Q: What is the target, and where does the binder sit?

A: It is a YdhG-like domain-containing protein. A 93-residue minibinder covers a broad site made mostly of loops, with some strands and helices. All structures here are modeled, so every effect on binding is a prediction rather than a measurement.

Q: Here is the target: MQVPYAEKWQKETDKLREIALGCDLIEEVKWGKPCFTFLKKNVAIVVPLKETCALAFFKGALLKDPRHILKKAGEHTQAGRWVKFTSIKEITALQSSLRSYLCEAIELERAGRKVELRKPSEYTIPVELQALLNKDAGLKACFDALTPGRRKSYAFHISSAKQAKTRAARAERCVPMIQSGRGFNELPR

And the starting binder, our current lead: MKLSLSPDEPSPEELAELVEEPEMGIPIYDEDGEPVFILEFLENDDGGYQFDLYPAEEDEDDEEDLDEEEEEEVQEFIQELLERLQKALDALQ

This is the structural model for those sequences.
């Protein structure tokens, strides 16, 4: 029923629940975790990890974060942000800030604010993909016909590998998806 | 390695929320209960959606990549997830 490490962090989870339920939020269980919603929209979720217990904000990128405590879950995470704790003491020390962050998040949902996930950003085509495009004019035509976001998805996936050998293998595996006109692991619709 | 999103099968509504609320990285667990990846869900320029898995607990000094078997396991998990998502979205339309 619960995710790993839920029992380890039960006291911290209960304190985070107390703070969140002191706001205008409703608790549900989602993905095996306590999730706090406003108007049926997910606002925040408790994420117990091996070494920390986190409170994650679904639209954390939109929060002002005056305490500078929000972290990305991964290098490429655009919207979600986490604040991580190792003790009740740390949660209590930030209780008023957490309440303020939760209230801000509620107001974002009330206003219908969304994170813009299509925003183009700088990216570089990996040399391993460029090599394939240079030697196959048909593939290059398929790639150039993709939208900027779809092109970016391949660049990010391939470049996230640390070794040239791995990047080359990833580039080769992307060829059929590029030829299909979709982005990397795009949901077929 | 067997990867999972949650201890129990997510409801169709929980799965559909990955698409409706694509703003958070979701931990993906191995069979020992370690959060080994973060699932990132991205909306692209055409309103479509795409997925990738990134290692959890970033170690910027880590110079190792997944081996071929691990790459296949990640891709299989994503393909199964995409199928489940498609079914959930179809059921809720």
């Amino acid at each position: 029923m619960q995710v790993p490490y839920a029992e380890k962090w039960q006291k911290e989870t209960d304190k985070l629940r107390e703070i969140a339920l002191g706001c205008d939020l409703i608790e549900e269980v989602k993905w095996g975790k306590p999730c706090f919603t406003f108007l049926k929209k997910n606002v925040a979720i408790v994420v117990p990890l091996k070494e920390t217990c986190a409170l994650a904000f679904f639209k954390g990128a939109l929060l002002k974060d005056p305490r500078h405590i929000l972290k990305k879950a991964g290098e490429h995470t655009q919207a979600g942000r986490w604040v991580k704790f190792t003790s009740i003491k740390e949660i209590t020390a930030l209780q008023s800030s957490l309440r303020s962050y939760l209230c801000e998040a509620i107001e974002l949902e009330r206003a219908g604010r969304k994170v813009e996930l299509r925003k183009p950003s700088e990216y570089t085509i990996p040399v391993e993909l460029q090599a394939l495009l240079n030697k196959d004019a048909g593939l290059k035509a398929c790639f150039d016909a993709l939208t900027p976001g779809r092109r970016k998805s391949y660049a990010f996936h391939i470049s996230s590998a640390k070794q040239a050998k791995t990047r080359a293998a990833r580039a080769e595996r992307c060829v059929p998806m590029i030829q299909s006109g979709r982005g990397f692991n795009e949901l077929p619709r | 390695m067997k990867l999972s999103l949650s201890p129990d099968e997510p409801s169709p509504e929980e799965l559909a929320e990955l698409v409706e609320e694509p703003e958070m990285g979701i931990p993906i667990y191995d069979e020992d209960g370690e959060p080994v990846f973060i699932l990132e869900f991205l909306e692209n320029d055409d309103g479509g959606y795409q997925f990738d898995l990134y290692p959890a607990e970033e170690d910027e000094d880590d110079e190792e990549d997944l081996d071929e078997e691990e790459e296949e396991e990640v891709q299989e998990f994503i393909q199964e997830l995409l199928e489940r998502l498609q079914k959930a979205l179809d059921a809720l339309q």

True or false: Pro10Ile with Glu43Ile would cost the binder some binding.

A: True, predicted binding falls. Binder strand residue Glu43 rests against target Leu117, a contact the shorter, branched isoleucine loses. Loop position 10 has no stable contact either way, though its change may still matter.

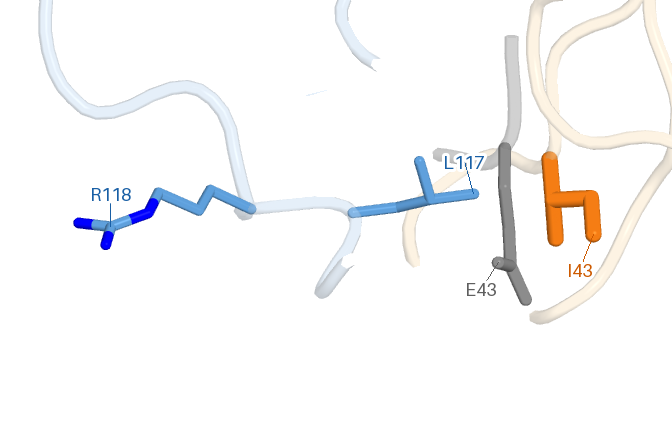
Glu43Ile near target Leu117 and Arg118, with the old side chain gray, the new one orange and target residues blue. Dashes in these pictures mark polar contacts in a single prediction; the discussion ignores those that don't recur across predictions.

Q: Is it true that Tyr29Glu with Tyr54Glu would leave binding unaffected?

A: No, it is predicted to drop. Binder strand position 29 loses its packing against target Val3 and Pro4. On another strand, Glu54 gains hydrogen bonds to the backbone of target His76 and Thr77, apparently too little to replace the aromatic rings.

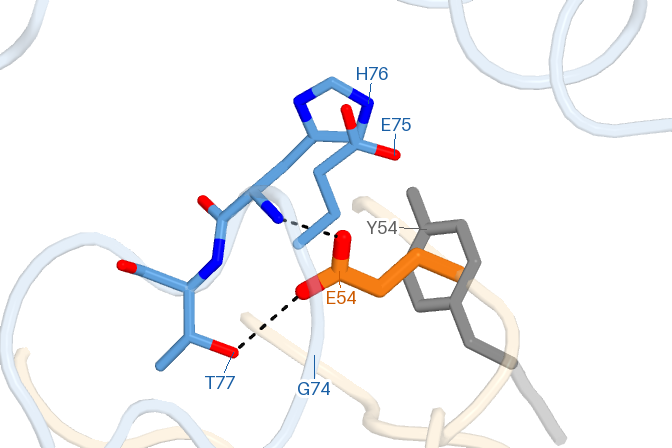
Tyr54Glu beside target Gly74 through Thr77.

Q: Does Leu18Ser with Glu23Trp compromise recognition of the target?

A: Yes, modeled recognition suffers. Binder loop position 23 gives up a backbone hydrogen bond with target Gly80 and lies against Trp31, Ile45 and Phe58 instead, suggesting that the bulky ring displaces the loop. Binder helix position 18 only grazes target Trp31 either way.

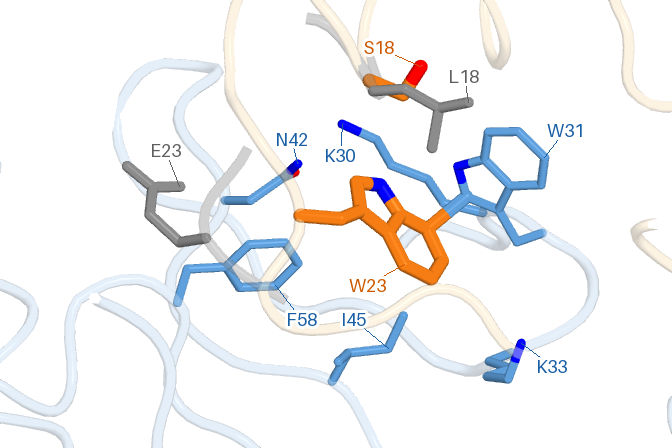
Glu23Trp and Leu18Ser near target Trp31, Ile45 and Phe58, with the old binder overlaid on the new pose.

Q: True or false: Leu5Val with Asp52Leu would cost some binding.

A: True, a loss is predicted. Shortening binder loop residue 5 removes its contact with target Trp31. Binder strand position 52 trades a hydrogen bond to target His157 and contact with Phe184 for packing against Phe156. Either change could be responsible.

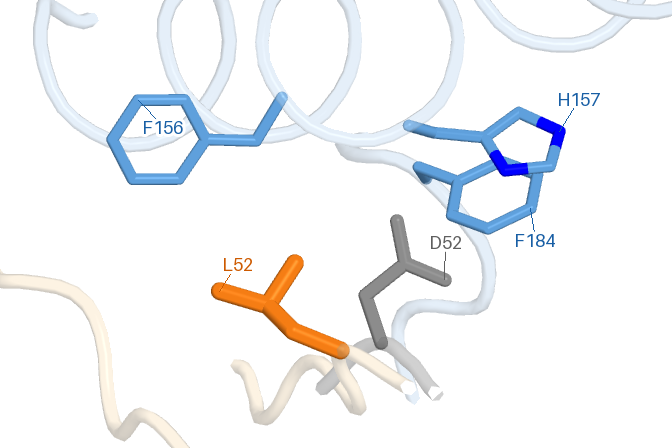
Asp52Leu among target Phe156, His157 and Phe184.

Q: Would Glu14Leu with Glu34Asp leave binding unaffected?

A: No, predicted binding rises, and this mutant becomes the current lead. In the binder's first helix, Glu14 hydrogen-bonds to the backbone of target Trp31, whereas leucine nestles against Lys30 and Trp31. Binder Pro10 and Leu18 also settle onto that tryptophan, so a hydrophobic cluster may explain the gain. However, binder loop position 34 changes too, touching target Lys50 but lacking, in this model, the earlier salt bridge to it and hydrogen bond to Tyr5.

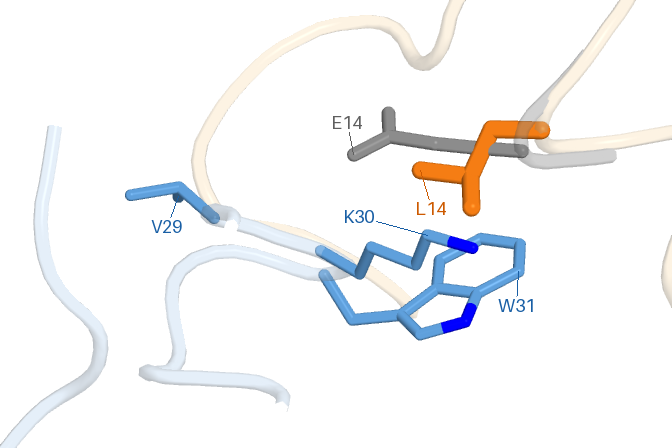
Glu14Leu beside target Val29, Lys30 and Trp31.

Q: Does Leu42His with Asp52Tyr compromise recognition?

A: No, modeled recognition improves, and both strand changes join the current lead. Binder Leu42 hardly reaches the target, while histidine lies against target His76. Binder Tyr52 exchanges target His157 and Phe184 for Ser153 and Phe156. Rings may fill these spaces better, but reaching Phe156 is no guarantee, since the Leu52 mutant does that too.

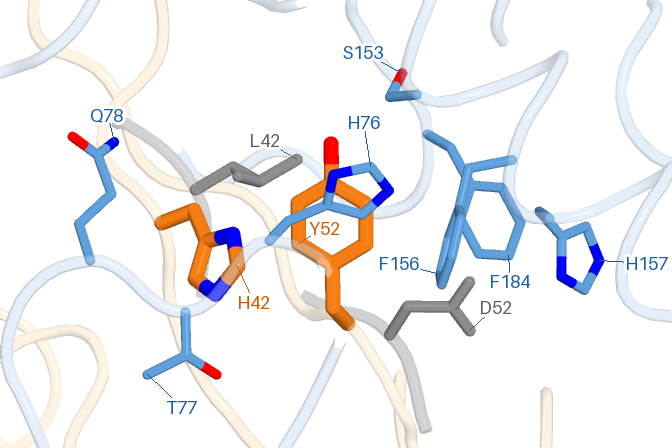
Asp52Tyr and Leu42His with target His76, Ser153, Phe156 and His157.

Q: True or false: Glu57Ala with Glu63Ala would weaken binding.

A: True, in the prediction. Binder Glu57 hydrogen-bonds to the backbone of target Lys50, Glu51 and Thr52, which an alanine side chain cannot do. Binder position 63 also largely loses target Lys162. The binder's loop probably gives up useful polar anchoring.

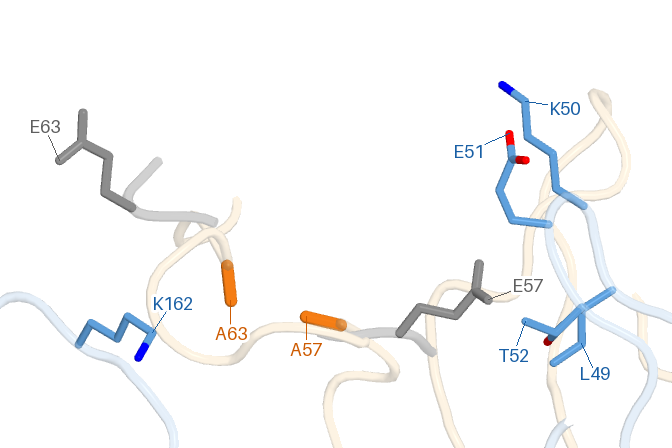
Glu57Ala and Glu63Ala with target Leu49 through Thr52 and Lys162.

Q: Is it true that Leu14Arg with Ile38Val would leave binding as it is?

A: No, it is expected to fall. Binder Arg14 still meets target Lys30 and Trp31 and adds a hydrogen bond to the Val29 backbone, but its positive charge near Lys30 may be repulsive. Binder strand position 38 meanwhile slips from target Trp82 to Ala73.

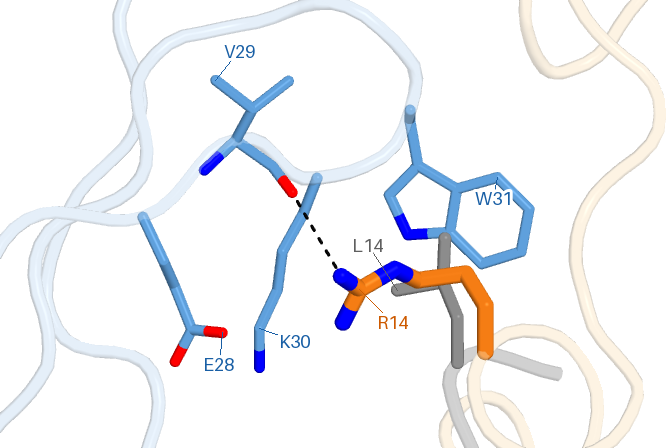
Leu14Arg beside target Glu28 through Trp31.

Q: Does Tyr54Gln with Glu71Tyr impair recognition?

A: Yes, computed recognition declines. Binder Gln54 gains a hydrogen bond to the backbone of target Glu75 but loses Phe156. In the binder's second helix, Tyr71 leans on target Arg173 and forfeits glutamate's salt bridge with Arg170. Both losses plausibly contribute.

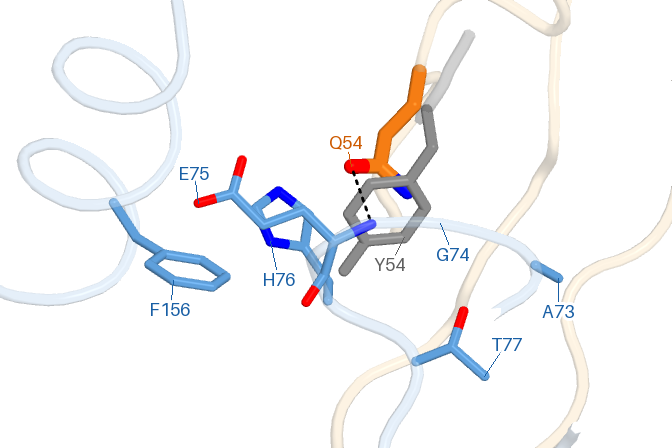
Tyr54Gln with target Gly74, Glu75, His76 and Phe156.

Q: True or false: Ile26Phe with Tyr29Phe would cost some binding.

A: True, predicted binding is weaker. Binder strand position 26 keeps touching target Trp31, while position 29 moves from target Val3 and Pro4 to Leu49. The tyrosine hydroxyl may help position the ring, though extra bulk at 26 could also matter.

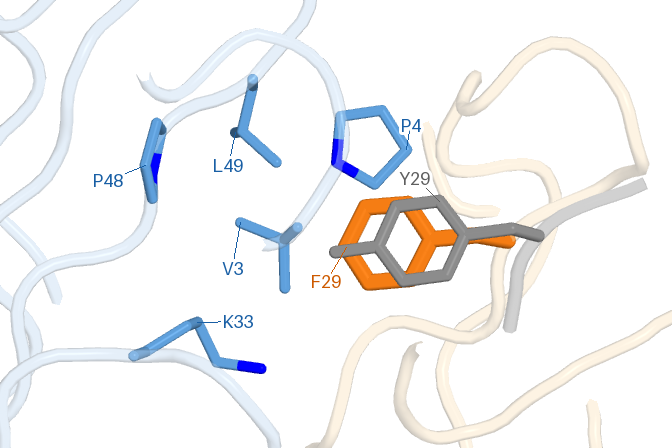
Tyr29Phe near target Val3, Pro4 and Leu49.

Q: Would binding be unaffected by Leu5Trp with Asp62Ala?

A: No, it is predicted to drop sharply. Binder position 5 loses target Trp31, as do binder Pro10 and Ile26, suggesting that an oversized ring disrupts the cluster. Binder loop position 62 has no lasting contact before or after.

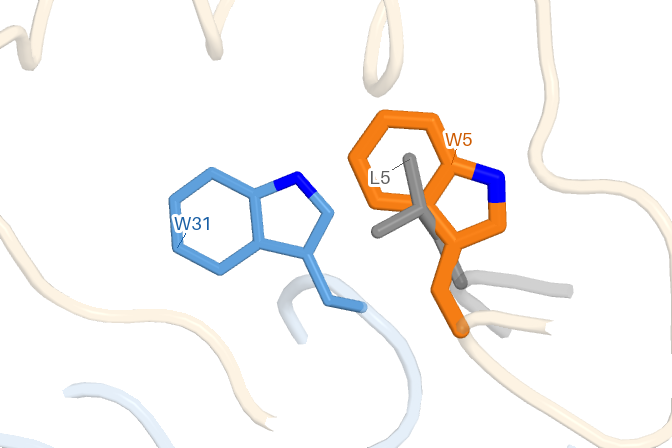
Leu5Trp with target Trp31.

Q: Does Leu5Phe with Ile26Ser compromise recognition?

A: Yes, according to the model. Binder Phe5 only brushes target Trp31, and the small, polar Ser26 loses it, as does binder Pro10. Thinner hydrophobic cover on that ring is a likely cause.

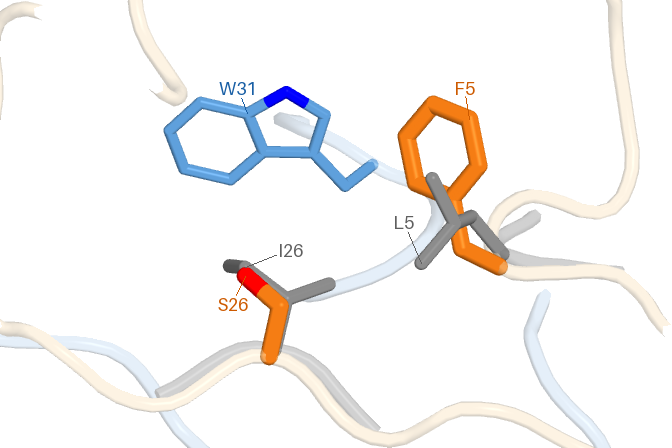
Leu5Phe and Ile26Ser with target Trp31.

Q: True or false: Glu23Gly with Asp62His would cost some binding.

A: False; a gain is predicted, and this mutant becomes the current lead. Binder Glu23 touches target Thr77 and Gln78 and hydrogen-bonds to the backbone of Gln78 and Ala79. Glycine instead pairs backbone to backbone with target Gly80. The starting glutamate makes that bond too, so glycine's flexibility may simply ease the fit. Binder His62 makes no stable contact, and its share is unknown.

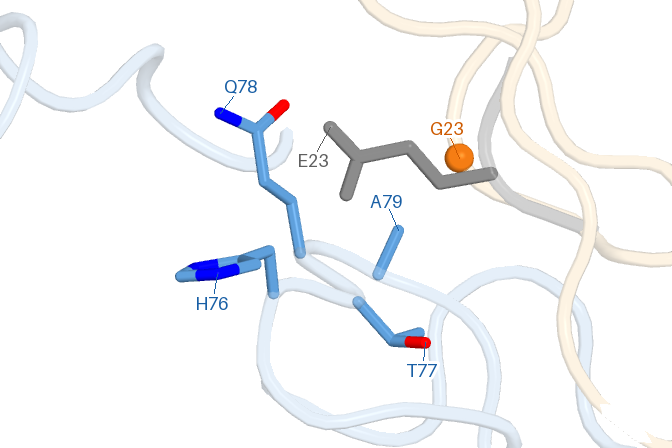
Glu23Gly beside target His76 through Ala79.

Q: Is it true that Pro22Ala with Glu43Pro would leave binding unaffected?

A: No, a large drop is predicted, which the local contacts do not explain. Binder loop position 22 remains marginal, and Pro43 still meets target Leu117. Proline lacks a backbone NH and may distort the strand; farther away, binder Leu5 and Pro10 leave target Trp31.

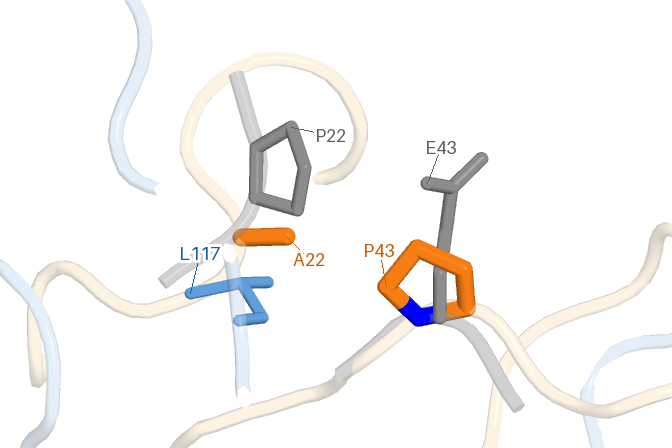
Glu43Pro and Pro22Ala with target Leu117.

Q: Does Phe51Leu with Ile78Ala compromise recognition?

A: No, modeled recognition is about the same, and the current lead stays. Binder strand position 51 goes from glancing contact to a backbone hydrogen bond with target Asn185, while binder helix position 78 mostly withdraws from that residue. The effects may cancel, or both may be small.

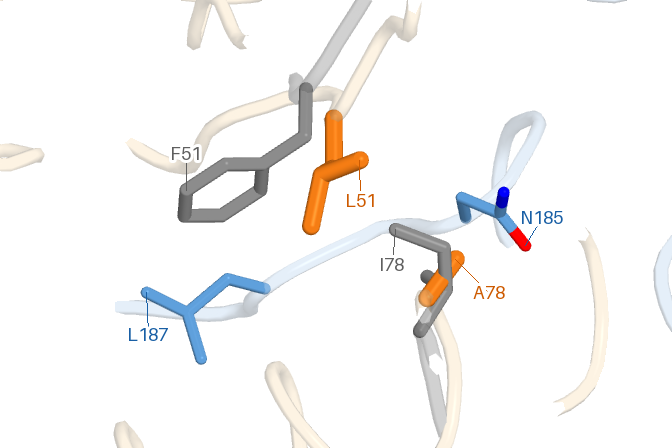
Phe51Leu and Ile78Ala near target Asn185 and Leu187.

Q: True or false: Val74Ala with Gln86Glu would reduce binding.

A: True, predicted binding falls, with no clear cause at these helix positions. Binder residue 74 has no stable target contact, and 86 actually firms up its light touch on target Leu187. The effect may be indirect, since binder Met24 loses target Ala56 and Trp82, and binder Ile26 loses target Trp31.

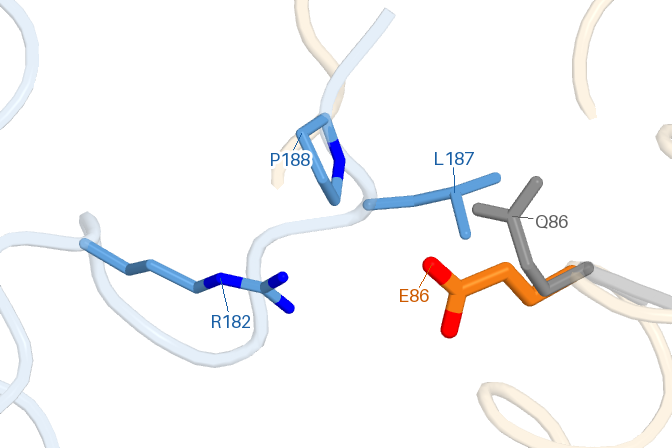
Gln86Glu near target Arg182, Leu187 and Pro188.

Q: Which design is best overall?

A: The one carrying Glu14Leu, Glu23Gly, Glu34Asp, Leu42His, Asp52Tyr and Asp62His. It is predicted to bind far better than the start, with a confidently modeled interface. Its sequence is: MKLSLSPDEPSPELLAELVEEPGMGIPIYDEDGDPVFILEFHENDDGGYQFYLYPAEEDEDHEEDLDEEEEEEVQEFIQELLERLQKALDALQ

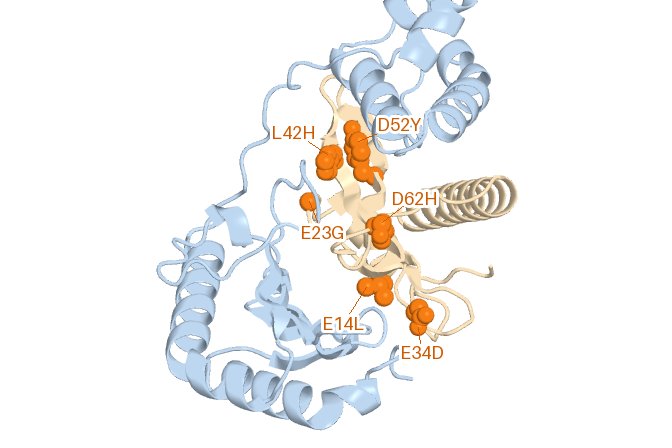
The final complex, with the target pale blue, the binder pale orange and side chains that differ from the start as orange spheres.

Q: What does this target want from a binder?

A: The changes come in pairs, so preferences at single positions are inferences. The predictions favor hydrophobic cover for target Trp31 from binder Leu5, Pro10, Leu14, Leu18 and Ile26. They favor glycine at binder position 23, and rings on the binder's strands: Tyr29 against target Val3 and Pro4, His42 against target His76, and Tyr52 and Tyr54 against target Phe156. They also favor keeping acidic anchors, with binder Glu57 at the backbone of target Lys50 and Glu51, binder Glu63 at target Lys162, and binder Glu71 at target Arg170.

On the binder, they argue against resizing Leu5, placing positive charge at 14 or tryptophan at 23, replacing Glu43 with proline or isoleucine, and trading Tyr54's ring for hydrogen bonds.